Mutating an antibody Fv against a ferric uptake regulator family protein

The target is a ferric uptake regulator family protein from Pedobacter.

Target sequence: MEDQIVNRLRQHGYQLGLRRMIIIQELCRLNRIESAEDFWLILREQHGISWATVYTNLRILVSIGLMEKEAGLKKSCAYRLIHTDHPVIPAYVRT

Starting heavy and light chains, each numbered sequentially: VH: EVQLLESGGGLVQPGGSLRLSCAASGFTFSSYIMGWVRQAPGKGLEWVSSISSSGSRTYYADSVKGRFTISRDNSKNTLYLQMNSLRAEDTAVYYCAKLSFSPDPNDPMYWGQGTLVTVSS VL: DIQMTQSPSSLSASVGDRVTITCRASQYIPIFLNWYQQKPGKAPKLLIYSASSLHSGVPSRFSGSGSGTDFTLTISSLQPEDFATYYCQQNNDVELTFGQGTKVEIK

Modelled complex:
């Protein structure tokens, strides 16, 4: 999954700096984050990564089809990676 | 609709304690960082404390560190502020806040109406 | 710690005047800045979020601009109900900080 994300980001012209790679590696470990803000707070403590950097990378991954923001009846900050080996069609896929 | 309802304010002597509560509804409480912001009479707004969505990380202004404890119960959609060793300078209206760091137009920051804490002998 | 410096601390203006309030951050905060209006005895009311986005129900005479470290709130034509104190607030870090406030008085 990490290699897929890296390759897709390069195809879209993004550079793979240290902070971006830390974000990608942690997302791959977690697969799903219940709260983007709590995810940020972990990286803030461990690596000094700003909210702006975390938010920007989540938005990029959503925009290139590798991540989705989970929808629901109530407001939520959850995100999940989109895998080719996922057992079901991702929620954003239209039939 | 997001609603934040603070309670537990009142008159207390210096050195005393109070516990503030904030009942939350209209959003997925467990997904958001929550906080307390206060305003002393005739003064500006001052951030007091924040707590991560899981409750595992807490943050405090230097002026309250060691005296105040923020907590949450995600099963009850409730935020708390335990205030110990109260001082006259802690006199303020205390606002509960649903923090928002995303620029999503559907998910702005929300405030409660506040609860007054008066520390006076 | 991200320090927020507002200017001016107070101003007096007439109905119909254009009012400009500035806010400077001590470090880069892209667009993660809110503006609030507070009237005496009331809770703060969100006006602008994400530096320039108008909150629902806020009159169009209010606008926000800027990014990075320098931000501006503009009231294009001041109304009597705009007598209030205005605050900027950064939300680029979990340790929020507010500007000291700008009191707008109507002549």
């Amino acid at each position: 999954m990490e290699d897929q994300i890296v390759n897709r980001l390069r195809q879209h012209g993004y550079q793979l700096g240290l902070r971006r790679m830390i974000i990608i590696q942690e997302l791959c470990r977690l697969n799903r984050i219940e709260s983007a803000e709590d995810f940020w707070l972990i990286l803030r403590e461990q690596h000094g990564i700003s909210w702006a950097t975390v938010y920007t990378n989540l938005r990029i991954l959503v925009s290139i089809g590798l991540m989705e923001k989970e929808a629901g009846l109530k407001k939520s900050c959850a995100y999940r990676l989109i895998h080719t080996d996922h057992p079901v069609i991702p929620a954003y896929v239209r039939t | 609709e997001v609603q934040l309802l603070e309670s537990g304010g009142g008159l207390v002597q210096p050195g005393g304690s109070l516990r503030l509560s904030c009942a939350a509804s209209g959003f997925t409480f467990s997904s958001y960082i929550m906080g307390w912001v206060r305003q002393a009479p005739g003064k500006g707004l001052e951030w007091v404390s924040s707590i991560s969505s899981s409750g595992s990380r807490t943050y405090y202004a230097d002026s309250v560190k060691g005296r105040f404890t923020i907590s949450r119960d995600n099963s009850k959609n409730t935020l708390y502020l335990q205030m110990n060793s109260l001082r006259a300078e802690d006199t303020a209206v205390y606002y509960c806040a649903k923090l928002s760091f995303s620029p999503d137009p559907n998910d702005p920051m929300y405030w409660g109406q506040g609860t007054l804490v008066t520390v006076s002998s | 710690d991200i320090q927020m410096t507002q200017s001016p601390s107070s101003l007096s203006a007439s109905v119909g005047d254009r009012v400009t309030i500035t806010c400077r951050a001590s470090q880069y905060i892209p667009i993660f800045l809110n503006w609030y209006q507070q009237k005496p005895g009331k809770a703060p009311k969100l006006l602008i979020y994400s530096a320039s986005s108008l909150h629902s129900g806020v009159p169009s005479r209010f606008s926000g601009s800027g990014s990075g470290t320098d931000f501006t709130l503009t009231i294009s034509s001041l109304q009597p109900e705009d007598f209030a104190t205005y605050y900027c607030q950064q939300n680029n870090d979990v340790e929020l900080t507010f500007g000291q406030g700008t009191k707008v008085e109507i002549k």

All structures and binding effects described here are predicted by computation rather than measured in a laboratory.

1. Does the heavy T28V + heavy F101D variant retain, exceed or fall short of the binding of the starting design? It is predicted to fall far short. Heavy T28 only grazes target K74, but heavy F101 in CDR-H3 rests against target E37, W40 and W51 and makes backbone hydrogen bonds to E37 and W51. The variant cannot be placed reliably on the target. Replacing that ring with a negative charge beside E37 is the likelier cause, though the mutations are not separated. The starting design remains the template, the best design so far, on which each variant is built.

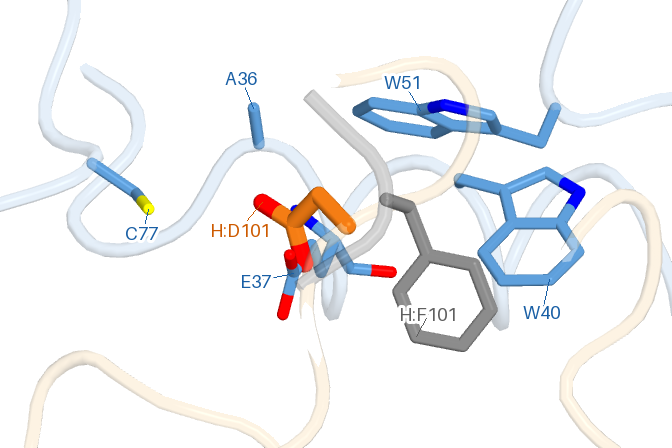
Heavy F101D laid onto the template's pose, with the old side chain gray, the new one orange, and target A36, E37, W40, W51 and C77 blue. Dashes in these pictures mark polar contacts in a single prediction; the text counts only contacts that most of the models share.

2. Does light D93S enhance binding to the target? No, it reduces predicted binding. The aspartate in CDR-L3 forms a salt bridge with target R44, whereas serine only brushes target W40 and R44. Losing the charge pair probably explains the decline.

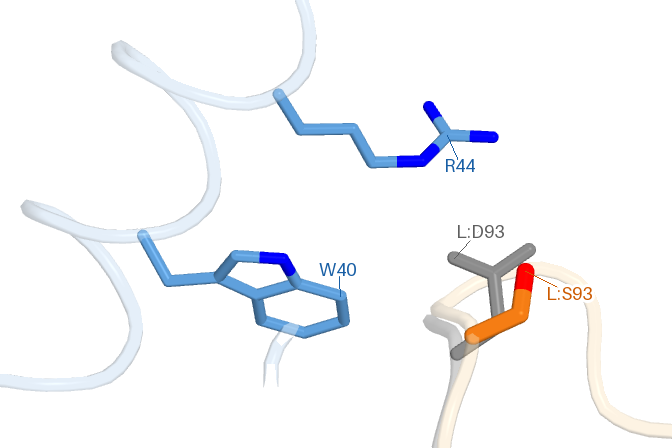
Light D93S beside target W40 and R44.

3. Does light V94W compromise recognition of the target? Yes, modelled recognition is severely compromised. This CDR-L3 valine nestles against target W40, L41 and R44, and with tryptophan no dependable binding arrangement emerges. The large indole ring is probably more than the site can hold.

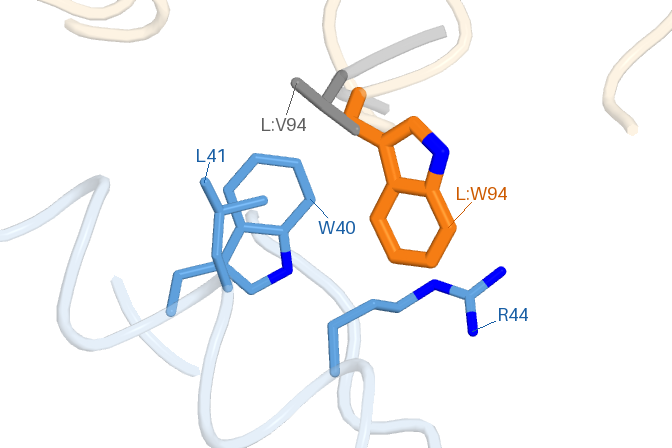
Light V94W with target W40, L41 and R44.

4. Does heavy Y32L + light V94Q strengthen binding? No, binding is expected to weaken. In CDR-H1, heavy position 32 trades contact with target C77 for K75 and S76. Light Q94 keeps the valine's partners, but neighbouring light E95 loses its salt bridge to target R44. New contacts from heavy F27 to target K75 and heavy Y59 to target E45 do not appear to compensate. A polar amide may suit target W40 and L41 poorly, although either mutation could be responsible.

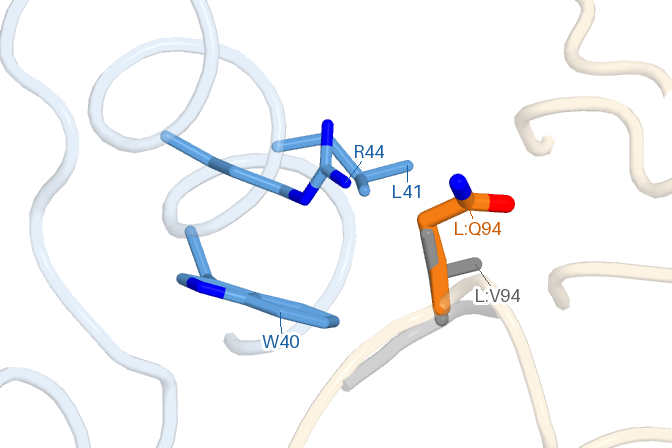
Light V94Q with target W40, L41 and R44.

5. What is the binding outcome of heavy L99V? Predicted binding is essentially unchanged. Leucine and valine at this CDR-H3 position both lie at the fringe of target E37, so shortening the side chain seems to matter little. The template keeps leucine.

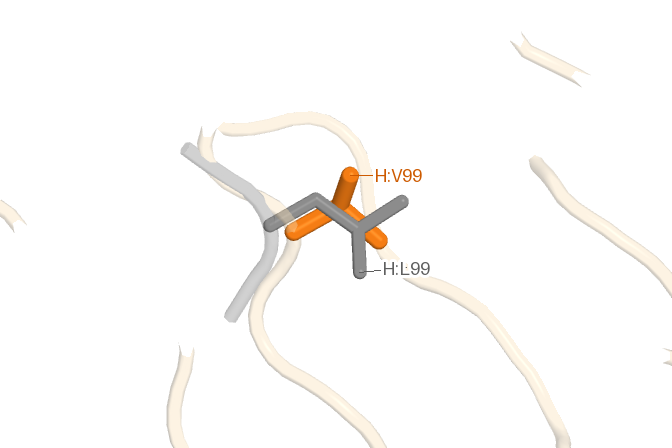
Heavy L99V, with no target residue near enough to draw.

6. Does heavy S52Y match, exceed or fall short of the template's binding? It falls far short in the prediction. The small CDR-H2 serine lightly touches target D38 and L41, while the tyrosine variant has no convincing fit. A bulky ring probably crowds the loop where it meets this target helix.

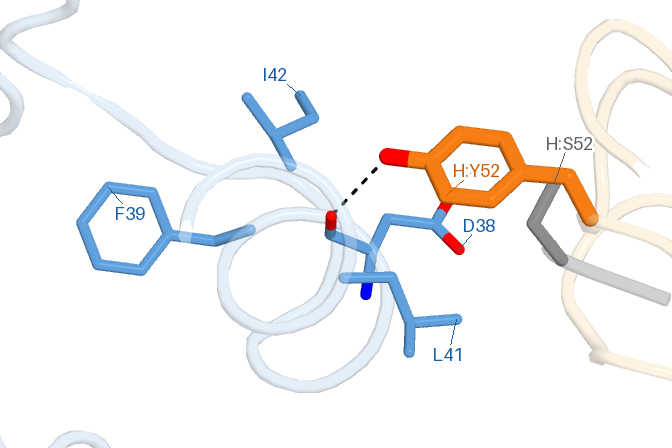
Heavy S52Y near target D38, F39, L41 and I42.

7. Does the heavy S52L variant enhance binding? No, it reduces computed binding. Leucine makes fuller contact with target D38 and L41 than serine does, but heavy R57 loses its packing against target L41 and I42, and heavy Y59 comes away from L41. Leucine seems to gain its contacts at its neighbours' expense.

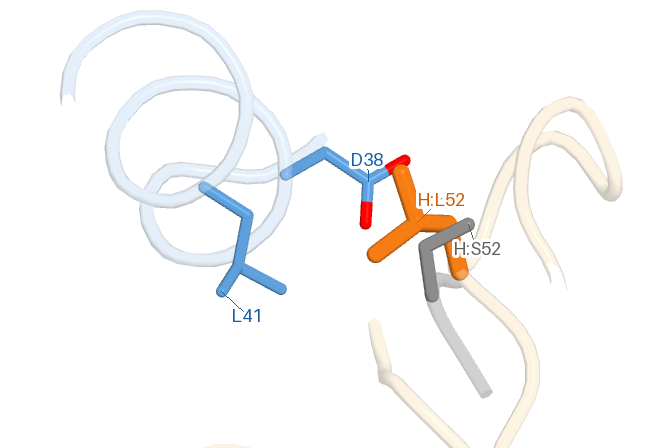
Heavy S52L beside target D38 and L41.

8. Does heavy S102F compromise recognition? No, recognition is predicted to improve. The CDR-H3 serine scarcely reaches target E37, W51 and Y55, while phenylalanine presses against all three as well as A36, C77 and Y79. The ring appears to fill a partly aromatic hollow, outweighing the loss of the salt bridge between heavy D104 and target K69. This variant becomes the template.

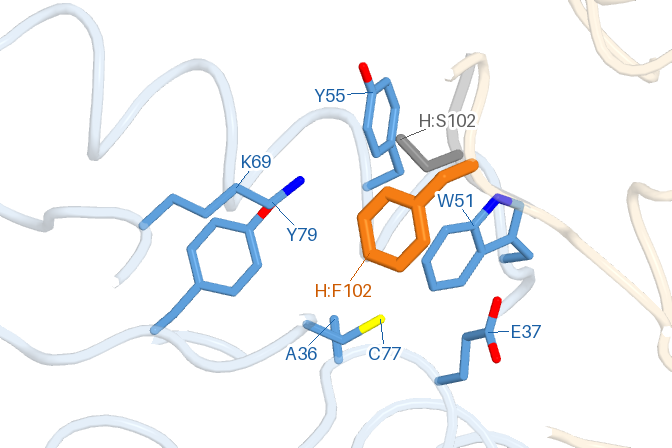
Heavy S102F among target A36, E37, W51, Y55, K69, C77 and Y79.

9. Does light F32W strengthen binding? No, modelled binding gets weaker. The CDR-L1 phenylalanine lies against target W51, A52 and Y55, and tryptophan gives up Y55. Light P30 and N92 also lose their contacts with target A52, and light E95 its salt bridge to target R44, while heavy V2 and T28 pick up target K75. The larger ring may tilt the Fv away from its light-chain contacts.

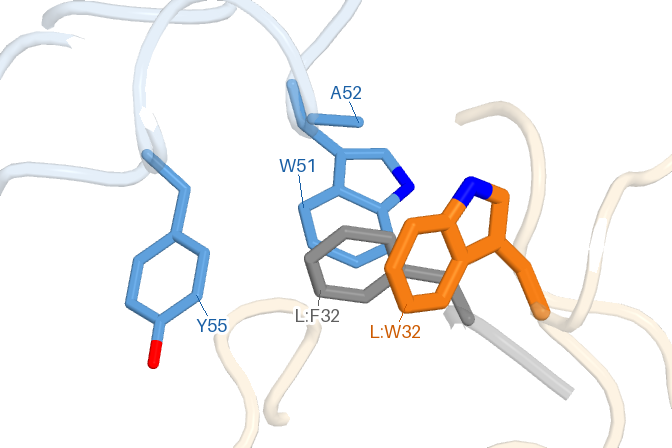
Light F32W with target W51, A52 and Y55.

10. How does binding fare with heavy T28E? It is predicted to stay about the same. Glutamate in CDR-H1 leans on target K74, which threonine hardly reaches, but forms no salt bridge. Meanwhile, target E45 exchanges its salt bridge with heavy R57 for a hydrogen bond and packing with heavy Y59. These changes may cancel out, and the mutation is not kept.

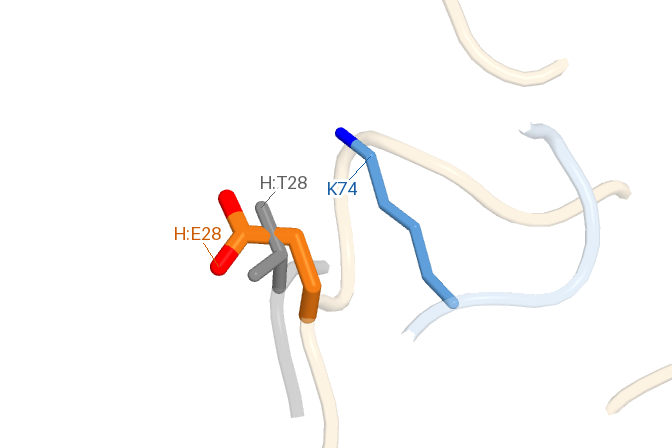
Heavy T28E beside target K74.

11. Does light D93F retain, exceed or fall short of the template's binding? It is computed to fall short by a wide margin. The salt bridge to target R44 disappears, and phenylalanine only skims target W40. Heavy R57 and Y59 add contacts with target E45 without rescuing the variant. As with serine, the missing charge probably matters, and a hydrophobic ring with little to rest on may add to the cost.

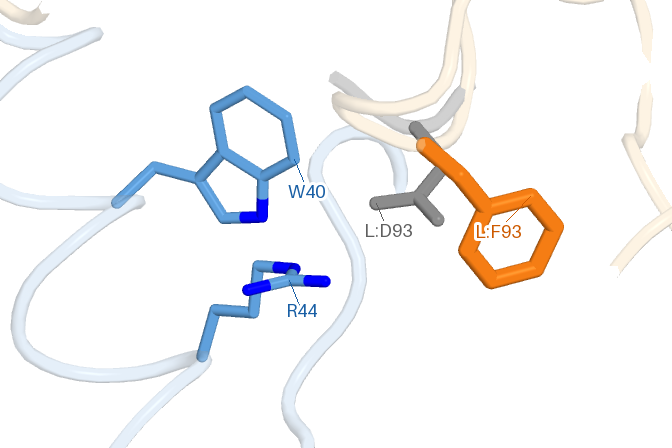
Light D93F beside target W40 and R44.

12. Does heavy S52P enhance binding? No, predicted binding is essentially unaltered, and serine stays. Proline sits against target L41 more fully than serine, but heavy I33 and R57 lose that residue, while heavy R57 and Y59 gain contacts with target E45. Its compactness may explain why proline is tolerated where leucine and tyrosine are not.

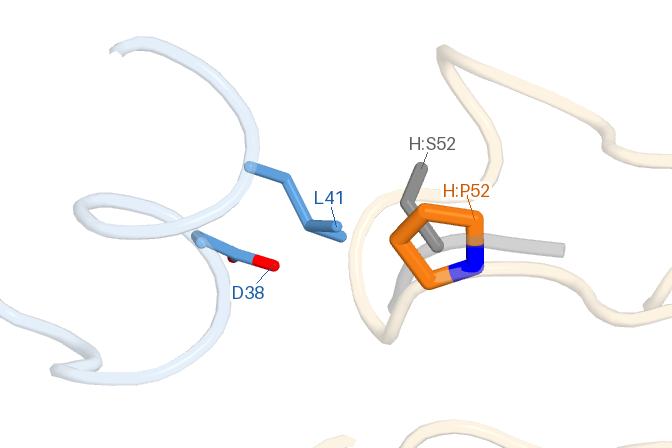
Heavy S52P beside target D38 and L41.

13. Does light N91H + light V94I compromise recognition? No, modelled recognition improves. In CDR-L3, histidine makes only marginal contact with target W51, as asparagine does. Isoleucine keeps the valine's contacts with target L41 and R44 but not W40. Between them, light N92 gains a backbone-to-backbone hydrogen bond with target W51. Heavy Y59 also engages target E45, while heavy R57 leaves target L41. The loop may be seated better, though neither mutation can be credited alone. Both join the template.

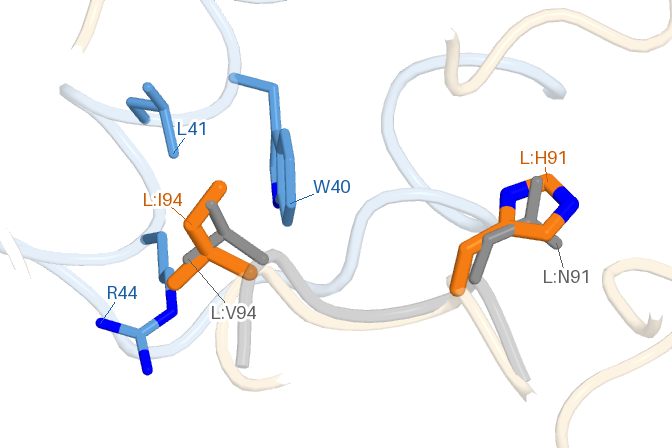
Light N91H + light V94I with target W40, L41 and R44.

14. Does heavy T28G + light D93E strengthen binding? No, predicted binding gets weaker. Heavy position 28 has no lasting target contact before or after, light E93 preserves the salt bridge to target R44, and light I94 gains contact with target W40. The contacts therefore do not explain the decline. Added flexibility from glycine or from the longer acid is one possibility.

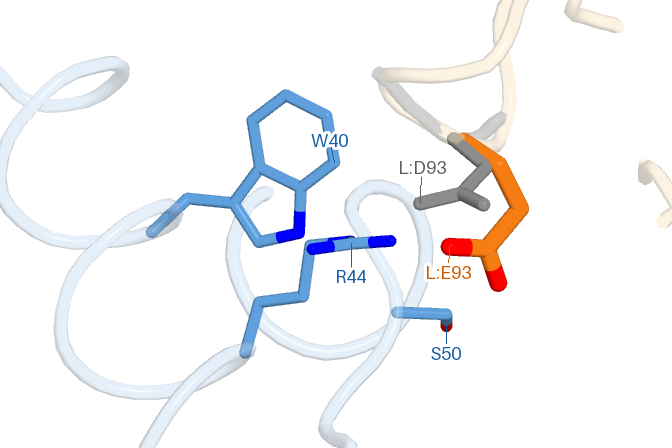
Light D93E near target W40, R44 and S50.

15. What does heavy S31D do to binding? It leaves computed binding about the same. The CDR-H1 serine contacts target K74, and aspartate contacts K75 instead, without forming a salt bridge. Swapping one loop lysine for the next appears to be an even trade, and the template keeps serine.

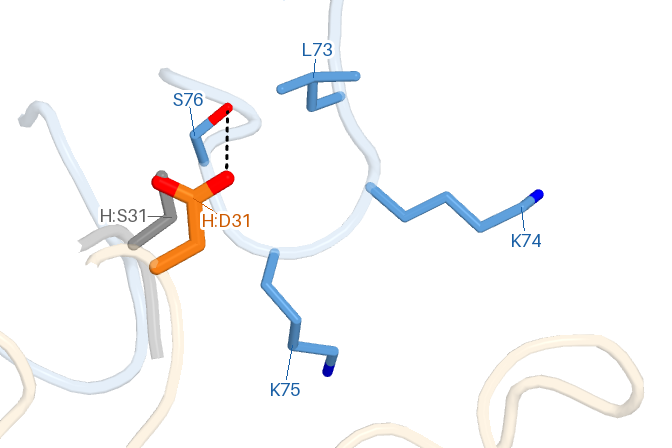
Heavy S31D near target L73, K74, K75 and S76.

16. Does heavy I33F + light N92F match, exceed or fall short of the template's binding? It is expected to fall far short. Heavy I33 in CDR-H1 fits against target E37 and L41, while light N92 hydrogen-bonds to the backbone of target W51 and A52. With both replaced, no trustworthy complex is predicted. Either ring could crowd the interface, and phenylalanine cannot make the asparagine's side-chain hydrogen bond, but the two effects cannot be separated.

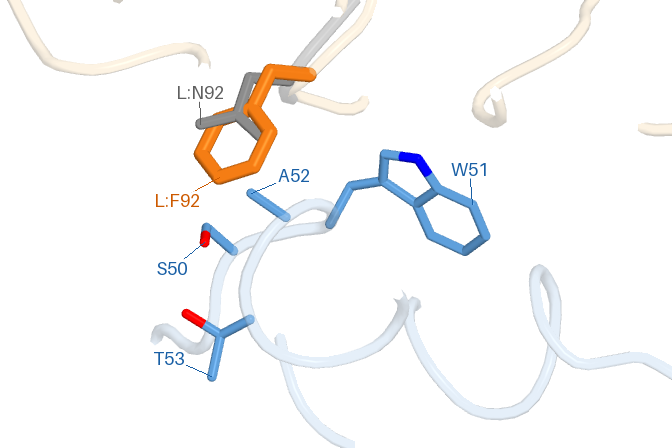
Light N92F laid onto the template's pose, with target S50, W51, A52 and T53.

17. Does light P30L enhance binding? Yes, it enhances predicted binding. Proline and leucine in CDR-L1 both rest on target A52, so no new partner accounts for the gain. Leucine may cover that surface better or let the loop's backbone relax. The mutation is kept.

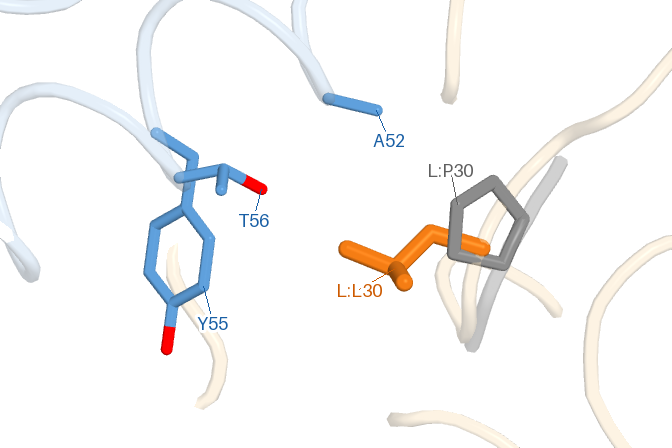
Light P30L near target A52, Y55 and T56.

The best design overall carries heavy S102F + light P30L + light N91H + light V94I. Its interface is modelled with confidence, and it is predicted to bind far better than the starting design.

Final sequence: VH: EVQLLESGGGLVQPGGSLRLSCAASGFTFSSYIMGWVRQAPGKGLEWVSSISSSGSRTYYADSVKGRFTISRDNSKNTLYLQMNSLRAEDTAVYYCAKLSFFPDPNDPMYWGQGTLVTVSS VL: DIQMTQSPSSLSASVGDRVTITCRASQYILIFLNWYQQKPGKAPKLLIYSASSLHSGVPSRFSGSGSGTDFTLTISSLQPEDFATYYCQQHNDIELTFGQGTKVEIK

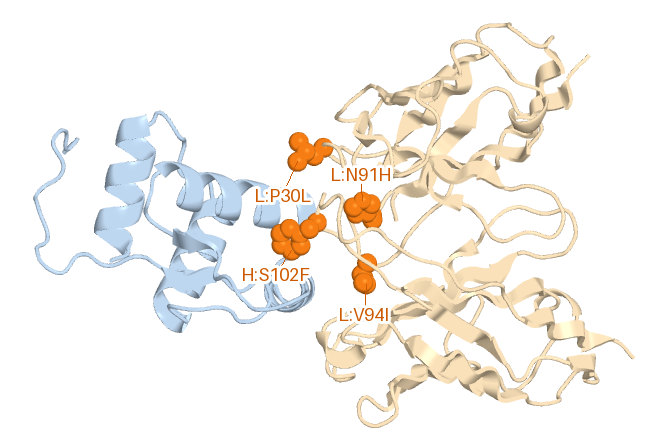
The whole final complex, with the target pale blue, the binder pale orange and the mutated side chains as orange spheres.

Against this target, the predictions favor aromatic rings gathered around target W51 and Y55. Heavy F101, heavy F102 and light F32 supply them, flanked by heavy P103 on target Y55 and light L30 on target A52. Aliphatic side chains at heavy 33 and light 94 cover target L41, with isoleucine at light 94 favored in combination with light H91. Polar contacts surround this core: light D93 and E95 pair with target R44, light N92 bonds to the backbone of target W51 and A52, heavy S53 bonds to target D38, and heavy R57 and Y59 hold target E45.

The predictions disfavor removing the charge at light 93, placing leucine or tyrosine at heavy 52, and putting tryptophan at light 32 or 94. Paired mutations also suggest caution with an acid at heavy 101, glutamine at light 94, glutamate at light 93, and rings at heavy 33 or light 92. Acids facing target K74 and K75 bring no clear benefit. Added bulk appears to pay where there is room to fill, as at heavy 102, and to cost where it disturbs neighbouring packing.